# Reading an Acidic Loop: Nanobody Mutations Against a STAS/SEC14 Domain Protein

An aspartate stands on a loop of the target, just past a glycine-rich turn, and the starting nanobody meets its negative charge with an arginine. The target is a STAS/SEC14 domain-containing protein from Hyphobacterium. The structures and the shifts in binding described here all come from computation; none has been measured in a laboratory.

Target: MASGANVTFRVDKSIIDLPGIFQACLLGSNDYRVSIENAQTLVRRFSTAPLNGVILDYSGCTLGHTMQQYNDIAATFGDGLPDGLPFAYVFNEKQVAHVLFMTRLLTGKSLQARAFPSMEEAHAWIIPAAGLYRENREQAA

Starting nanobody: QVQLVESGGGLVQAGGSLRLSCAASGFTFSSRAVYWYRQAPGKEREWVAAIHSSGSRKEYADSVKGRFTISRDNAKNTVYLQMNSLKPEDTAVYYCYVNLRGPYWGQGTQVTVSA

That aspartate is the target's D83, and the arginine is the binder's R32, in CDR1. Around them, the target offers the turn G78-D79-G80, the loop residues L81 and P82, and helical residues including Q40, V43, R44, S47 and T76. Each step below alters the incumbent, meaning the best design so far, and a mutation is carried forward only if its variant replaces the incumbent.

## R32→W, Y35→V, Y97→T and L100→W

Relative to the incumbent, would R32→W and Y35→V in CDR1, with Y97→T and L100→W in CDR3, be expected to raise or lower binding?

Lower it, most likely, and by a wide margin; the starting design remains the incumbent. Its R32 forms a salt bridge with the target's D83 and hydrogen bonds to the backbone of G78 and L81. Y35 rests on V43 and R44, Y97 on S47, and the backbone of L100 bonds with that of D83. The variant's placement is too uncertain to show new contacts. Tryptophan has no charge to offer D83, which is probably part of the problem, but four mutations share the result.

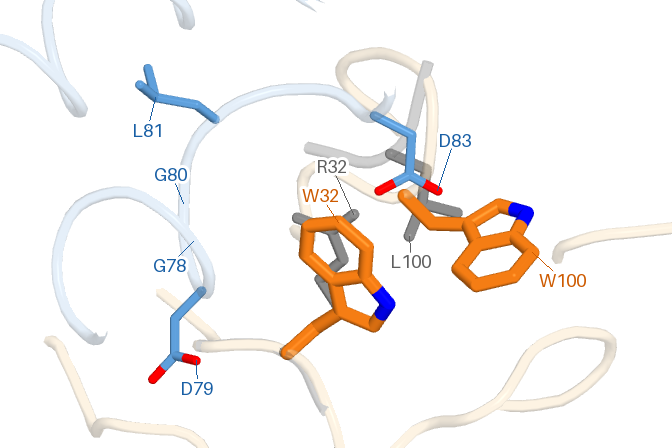
R32→W and L100→W, laid onto the earlier design's pose near target residues G78, D79, G80, L81 and D83; old side chains are gray, new ones orange and the target blue. The close-ups each come from a single predicted structure, whose polar contacts are dashed; the text follows the consensus of the predictions, so the two can differ.

## S53→M and L100→P

Is the variant with S53→M in CDR2 and L100→P in CDR3 worse at binding the target than the incumbent?

Yes, it is predicted to be far worse, and it is set aside. S53 hydrogen-bonds to the target's D79 through both its backbone and its side chain, while L100 makes a backbone bond with D83. No dependable pose shows what replaces them. Methionine's nonpolar side chain cannot renew serine's hydrogen bond, a likely cost, though the effect of L100→P is not separated from it.

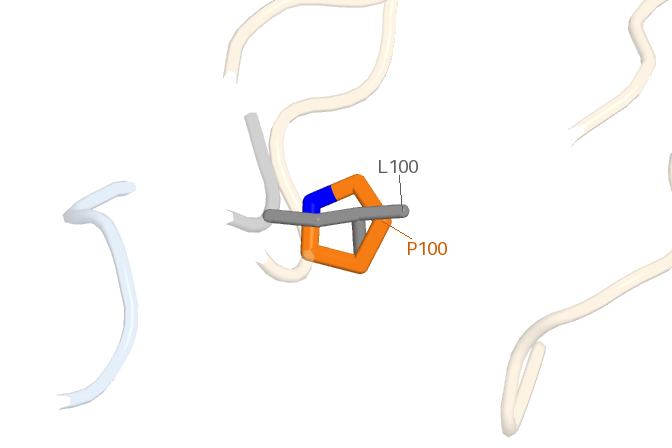
L100→P, laid onto the earlier design's pose, with no target residue close enough to be drawn.

## Y35→S and Y97→K

Does combining Y35→S in CDR1 with Y97→K in CDR3 hurt the binder's binding?

Yes, the prediction is a clear loss, and the incumbent stays. Y35 lies against the target's V43 and R44, and Y97 against S47. The new contacts cannot be read with confidence. Serine is much smaller than tyrosine and probably covers less of V43 and R44; how much the lysine contributes is unknown.

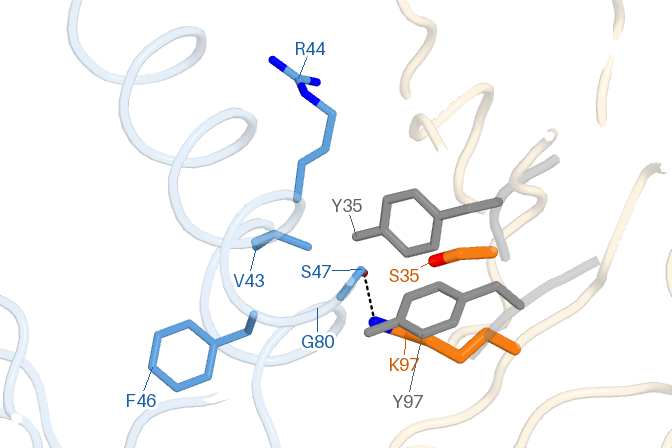
Y97→K and Y35→S near target residues V43, R44, F46, S47 and G80.

## R32→M and Y97→W

Would swapping the incumbent for the variant with R32→M in CDR1 and Y97→W in CDR3 improve our hit against the target?

No, it is a large setback by prediction, and neither mutation is kept. The binder's R32 holds the salt bridge with the target's D83, and Y97 sits on S47. The modelled pose is again unreliable. Methionine is uncharged, so losing the attraction to D83 is a reasonable suspect, but Y97→W may weigh in too.

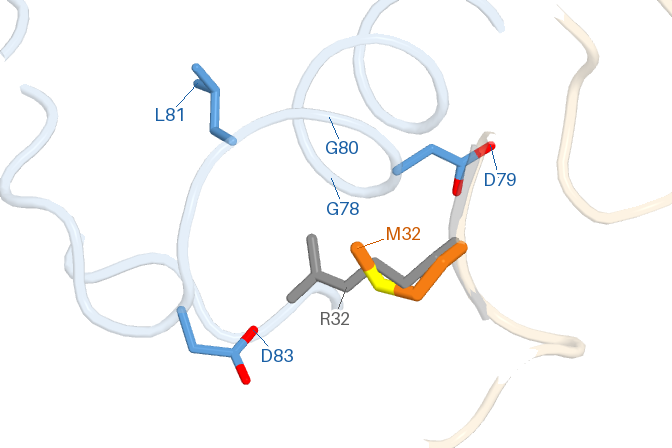
R32→M, laid onto the earlier design's pose near target residues G78, D79, G80, L81 and D83.

## A33→D and Y97→F

Relative to the incumbent, would A33→D in CDR1 and Y97→F in CDR3 be expected to raise or lower binding?

Lower it, most likely, and heavily; the incumbent is unchanged. The small A33 nestles against the target's D79 and shares a backbone-to-backbone hydrogen bond with it, while Y97 touches S47. How the variant would sit is unclear. An aspartate at position 33 sets a negative charge near another one, which plausibly hurts, although Y97→F changes alongside it.

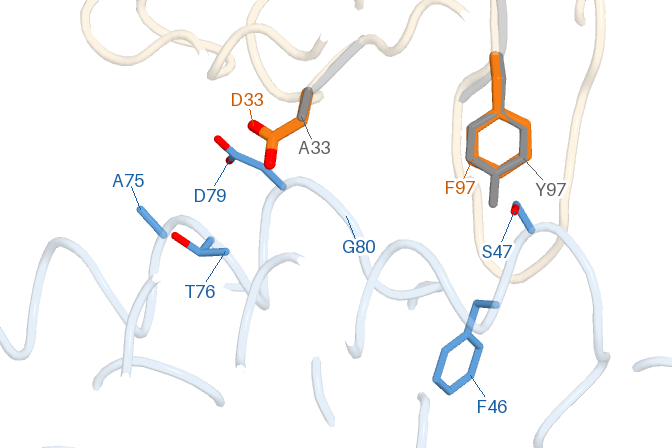
A33→D and Y97→F, laid onto the earlier design's pose near target residues F46, S47, A75, T76, D79 and G80.

## A33→E and N99→S

Is the variant with A33→E in CDR1 and N99→S in CDR3 worse at binding the target than the incumbent?

Yes, far worse, according to the prediction, so both mutations are dropped. A33 makes its close contact with the target's D79; N99 hydrogen-bonds to the backbone of G80 and lies on P82. No trustworthy new contacts emerge. Glutamate is both larger than alanine and negatively charged, a probable mismatch beside D79, but the share due to N99→S cannot be told.

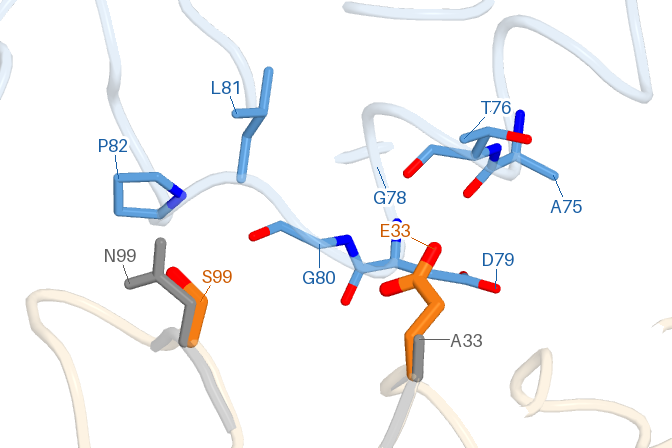
N99→S and A33→E, laid onto the earlier design's pose near target residues A75, T76, G78, D79, G80, L81 and P82.

## R32→Y and E59→N

Does pairing R32→Y in CDR1 with E59→N in CDR2 hurt the binder's binding?

Yes, badly, the model suggests, and the starting design is still the incumbent. R32 pairs with the target's D83, and E59 hydrogen-bonds to Q40. The variant's own contacts cannot be trusted. Tyrosine is polar but lacks the positive charge that D83 attracts, which may explain some of the loss; E59→N remains a possible contributor.

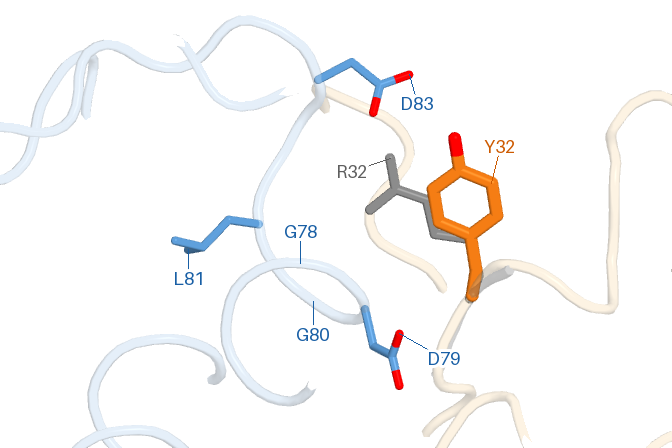
R32→Y, laid onto the earlier design's pose near target residues G78, D79, G80, L81 and D83.

## S31→T, R32→K, H52→Y and R101→L

Would swapping the incumbent for the variant with S31→T and R32→K in CDR1, H52→Y in CDR2 and R101→L in CDR3 improve our hit against the target?

Yes, a clear improvement is predicted, and all four mutations carry forward. K32 keeps the salt bridge with the target's D83 and the hydrogen bond to the backbone of L81, but not the one to G78. H52 touches only T76, whereas Y52 reaches T76 and D79. L101 settles on Y133, where R101 had only glancing contacts, and residue 31 stays at the edge of D79. The backbone bond between L100 and D83 disappears. Tyrosine's larger ring may help offset these losses, but the four mutations are not separated.

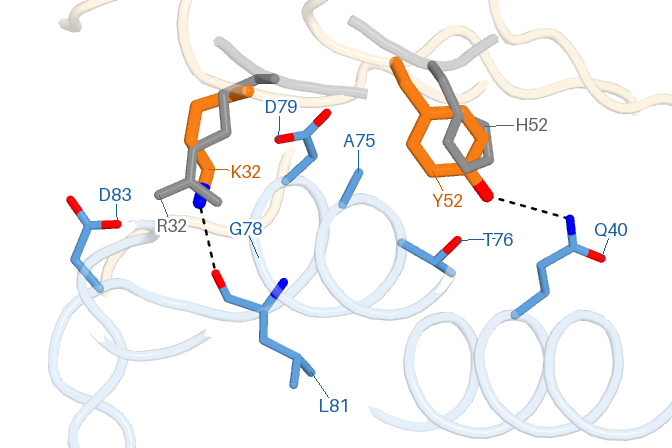
R32→K and H52→Y near target residues Q40, A75, T76, G78, D79, L81 and D83.

## S56→T and R57→M

Relative to the incumbent, would S56→T and R57→M, both in CDR2, be expected to raise or lower binding?

Raise it, most likely, and clearly; both mutations join the incumbent. R57 hydrogen-bonds to the target's T76 and to the backbone of D72. M57 gives up those bonds and lies on A75 instead. Residue 56 has no steady contact before or after. A nonpolar side chain suits an alanine surface, a plausible reason for the gain, though the pair is tested only together.

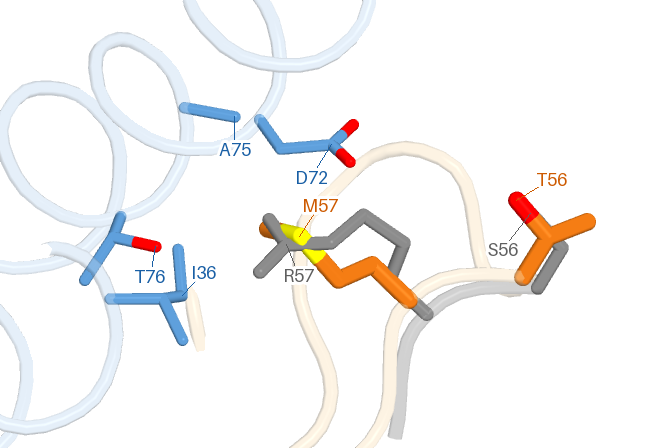
R57→M and S56→T near target residues I36, D72, A75 and T76.

## T31→S and Y52→H

Is the variant with T31→S in CDR1 and Y52→H in CDR2 worse at binding the target than the incumbent?

Yes, it is predicted to be clearly worse, so T31 and Y52 stay. Y52 contacts the target's T76 and D79; H52 keeps T76 but loses D79. Residue 31 only skims D79 in either form. Histidine's smaller side chain probably covers less of this surface, which fits the loss without proving that residue 31 is neutral.

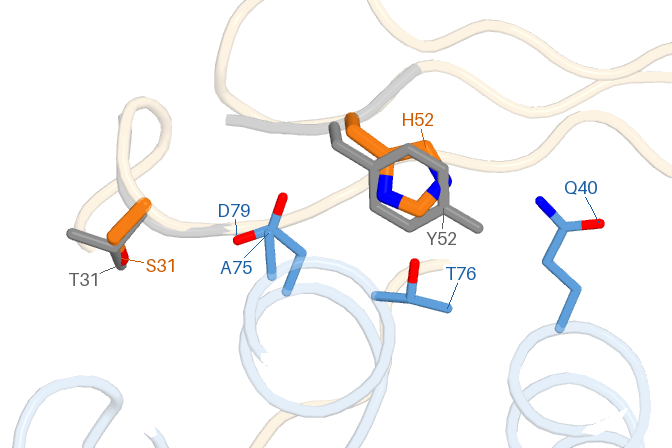
Y52→H and T31→S near target residues Q40, A75, T76 and D79.

## K32→R and Y52→G

Does combining K32→R in CDR1 with Y52→G in CDR2 hurt the binder's binding?

Yes, severely, by prediction, and the incumbent holds. K32 has its salt bridge with the target's D83, and Y52 rests on T76 and D79. The variant yields no clear pose. Arginine can also pair with D83, as in the starting design, while glycine has no side chain to replace tyrosine's contacts. That makes Y52→G the likelier burden, but not a proven one.

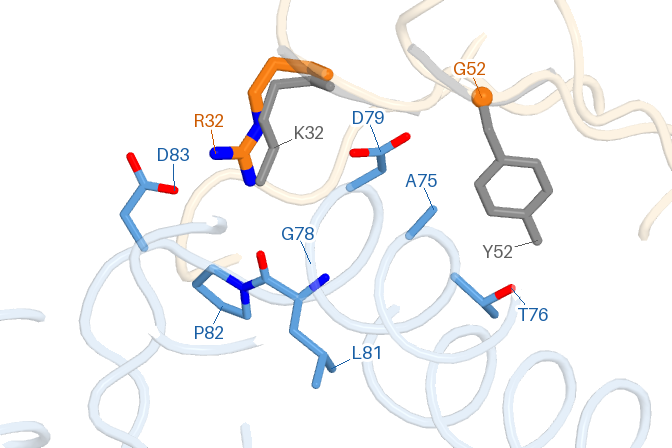
K32→R and Y52→G, laid onto the earlier design's pose near target residues A75, T76, G78, D79, L81, P82 and D83.

## Y35→N, S53→A, Y97→F and P103→D

Would swapping the incumbent for the variant with Y35→N in CDR1, S53→A in CDR2, and Y97→F and P103→D in CDR3 improve our hit against the target?

No, a large setback is expected, and nothing is carried forward. Y35 lies on the target's V43. S53 keeps its two hydrogen bonds to D79, Y97 now bonds to the backbone of S47 as well as resting on it, and P103 only grazes F46 and S47. The replacements' contacts are unresolved. Phenylalanine and alanine both lack the hydroxyl of the residue they replace, so lost hydrogen bonds are a fair guess among four tangled changes.

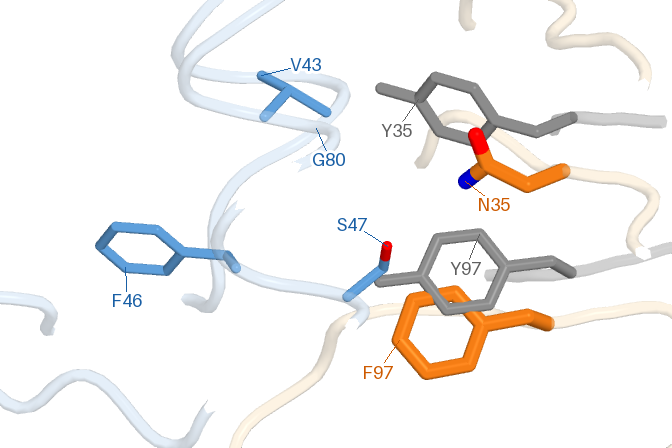
Y97→F and Y35→N near target residues V43, F46, S47 and G80.

## Y35→W and P103→Q

Relative to the incumbent, would Y35→W in CDR1 and P103→Q in CDR3 be expected to raise or lower binding?

Raise it, most likely, by a clear amount, and both mutations enter the incumbent. Y35 touches the target's V43 alone, while W35 spreads over V43, R44 and G80. Q103 lies on P50, where P103 had only marginal contacts with F46 and S47. K32 also regains a hydrogen bond to the backbone of G78. Tryptophan's larger aromatic surface probably helps, though Q103 may share the credit.

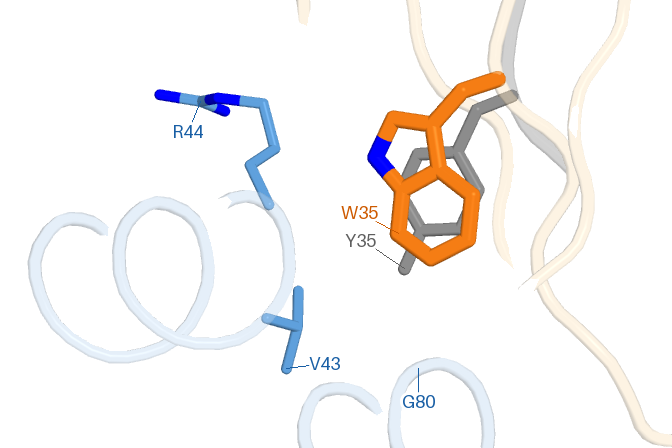
Y35→W near target residues V43, R44 and G80.

## Y52→H, M57→F, G102→R and Q103→S

Is the variant with Y52→H and M57→F in CDR2, and G102→R and Q103→S in CDR3, worse at binding the target than the incumbent?

Yes, far worse, the prediction says, and all four are rejected. Y52 covers the target's T76 and D79, M57 has light contacts around I36, D72, A75 and T76, and Q103 sits on P50. G102 has no steady contact. No firm pose reveals the new arrangement. Histidine again offers less surface than tyrosine, but this alone need not account for so large a drop.

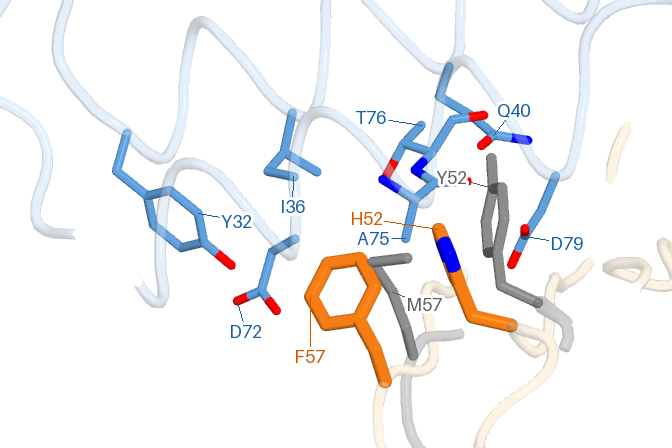
Y52→H and M57→F near target residues Y32, I36, Q40, D72, A75, T76 and D79.

## S53→F and E59→L

Does pairing S53→F with E59→L, both in CDR2, hurt the binder's binding?

Yes, a heavy loss is predicted, and the incumbent survives. S53 supplies the hydrogen bonds to the target's D79, and E59 now makes a salt bridge with R44 while resting on Q40. The variant's contacts stay uncertain. Leucine carries no charge to pair with R44, a likely penalty, with S53→F possibly adding its own.

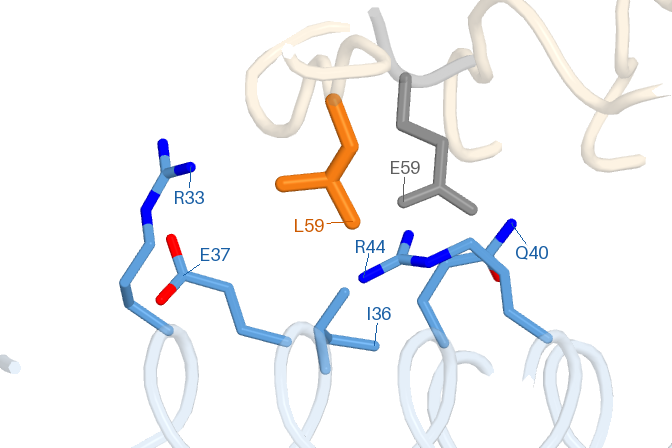
E59→L near target residues R33, I36, E37, Q40 and R44.

## A33→Y, S53→P, M57→L and N99→E

Would swapping the incumbent for the variant with A33→Y in CDR1, S53→P and M57→L in CDR2, and N99→E in CDR3 improve our hit against the target?

No, it is a large setback by prediction, and the incumbent is kept. A33 and S53 both bond with the target's D79, M57 brushes the helical surface near A75, and N99 bonds to the backbone of G80 while touching F46 and P82. The new contacts cannot be resolved. Tyrosine is far bulkier than alanine and may not fit so close to D79, but the other three mutations could matter as much.

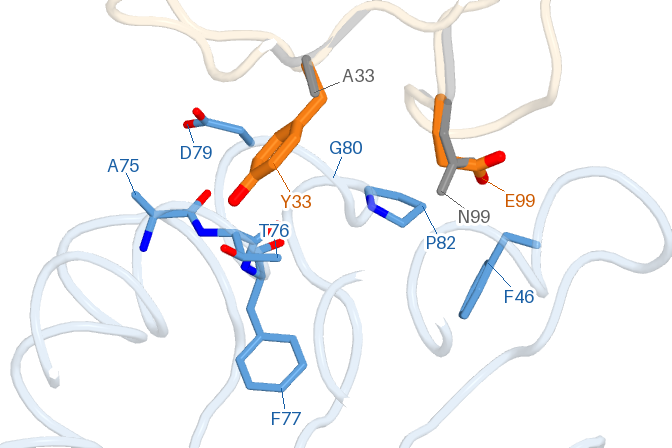
N99→E and A33→Y, laid onto the earlier design's pose near target residues F46, A75, T76, F77, D79, G80 and P82.

## The design that emerges

The overall best is the variant that brings in W35 and Q103. It also carries T31, K32, Y52, T56, M57 and L101, and it is predicted to bind far better than the starting nanobody.

Final nanobody: QVQLVESGGGLVQAGGSLRLSCAASGFTFSTKAVWWYRQAPGKEREWVAAIYSSGTMKEYADSVKGRFTISRDNAKNTVYLQMNSLKPEDTAVYYCYVNLLGQYWGQGTQVTVSA

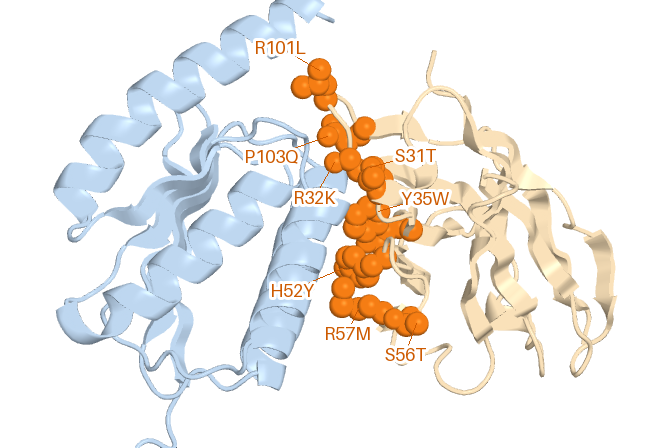
The whole final complex, with the target pale blue, the binder pale orange, and side chains that differ from the start shown as orange spheres.

## What this target wants from a binder

The predictions favor a positive side chain at binder position 32, facing the target's D83. Lysine and arginine both appear in working designs, while every variant with an uncharged residue there fares far worse, always with other mutations present. Beside D79, they favor a small alanine at 33 and a serine at 53; acidic or bulky replacements at 33, and residues without serine's hydroxyl at 53, appear only in losing combinations.

Broad aromatic surface looks useful at 35, where tryptophan covers V43, R44 and G80, and at 52, where tyrosine reaches T76 and D79. Tyrosine at 97 is worth keeping for S47, since even aromatic substitutes occur only in weaker variants. N99 suits the G80 and P82 region, and an acidic E59 suits R44. Nonpolar M57 and L101 fit near A75 and Y133, and polar Q103 is compatible with P50.

The choices to avoid are losing the positive charge opposite D83, crowding D79 or adding negative charge beside it, and trimming the aromatic side chains at 35 and 52. Because the mutations were tested in groups, these are preferences to test one at a time, not settled rules.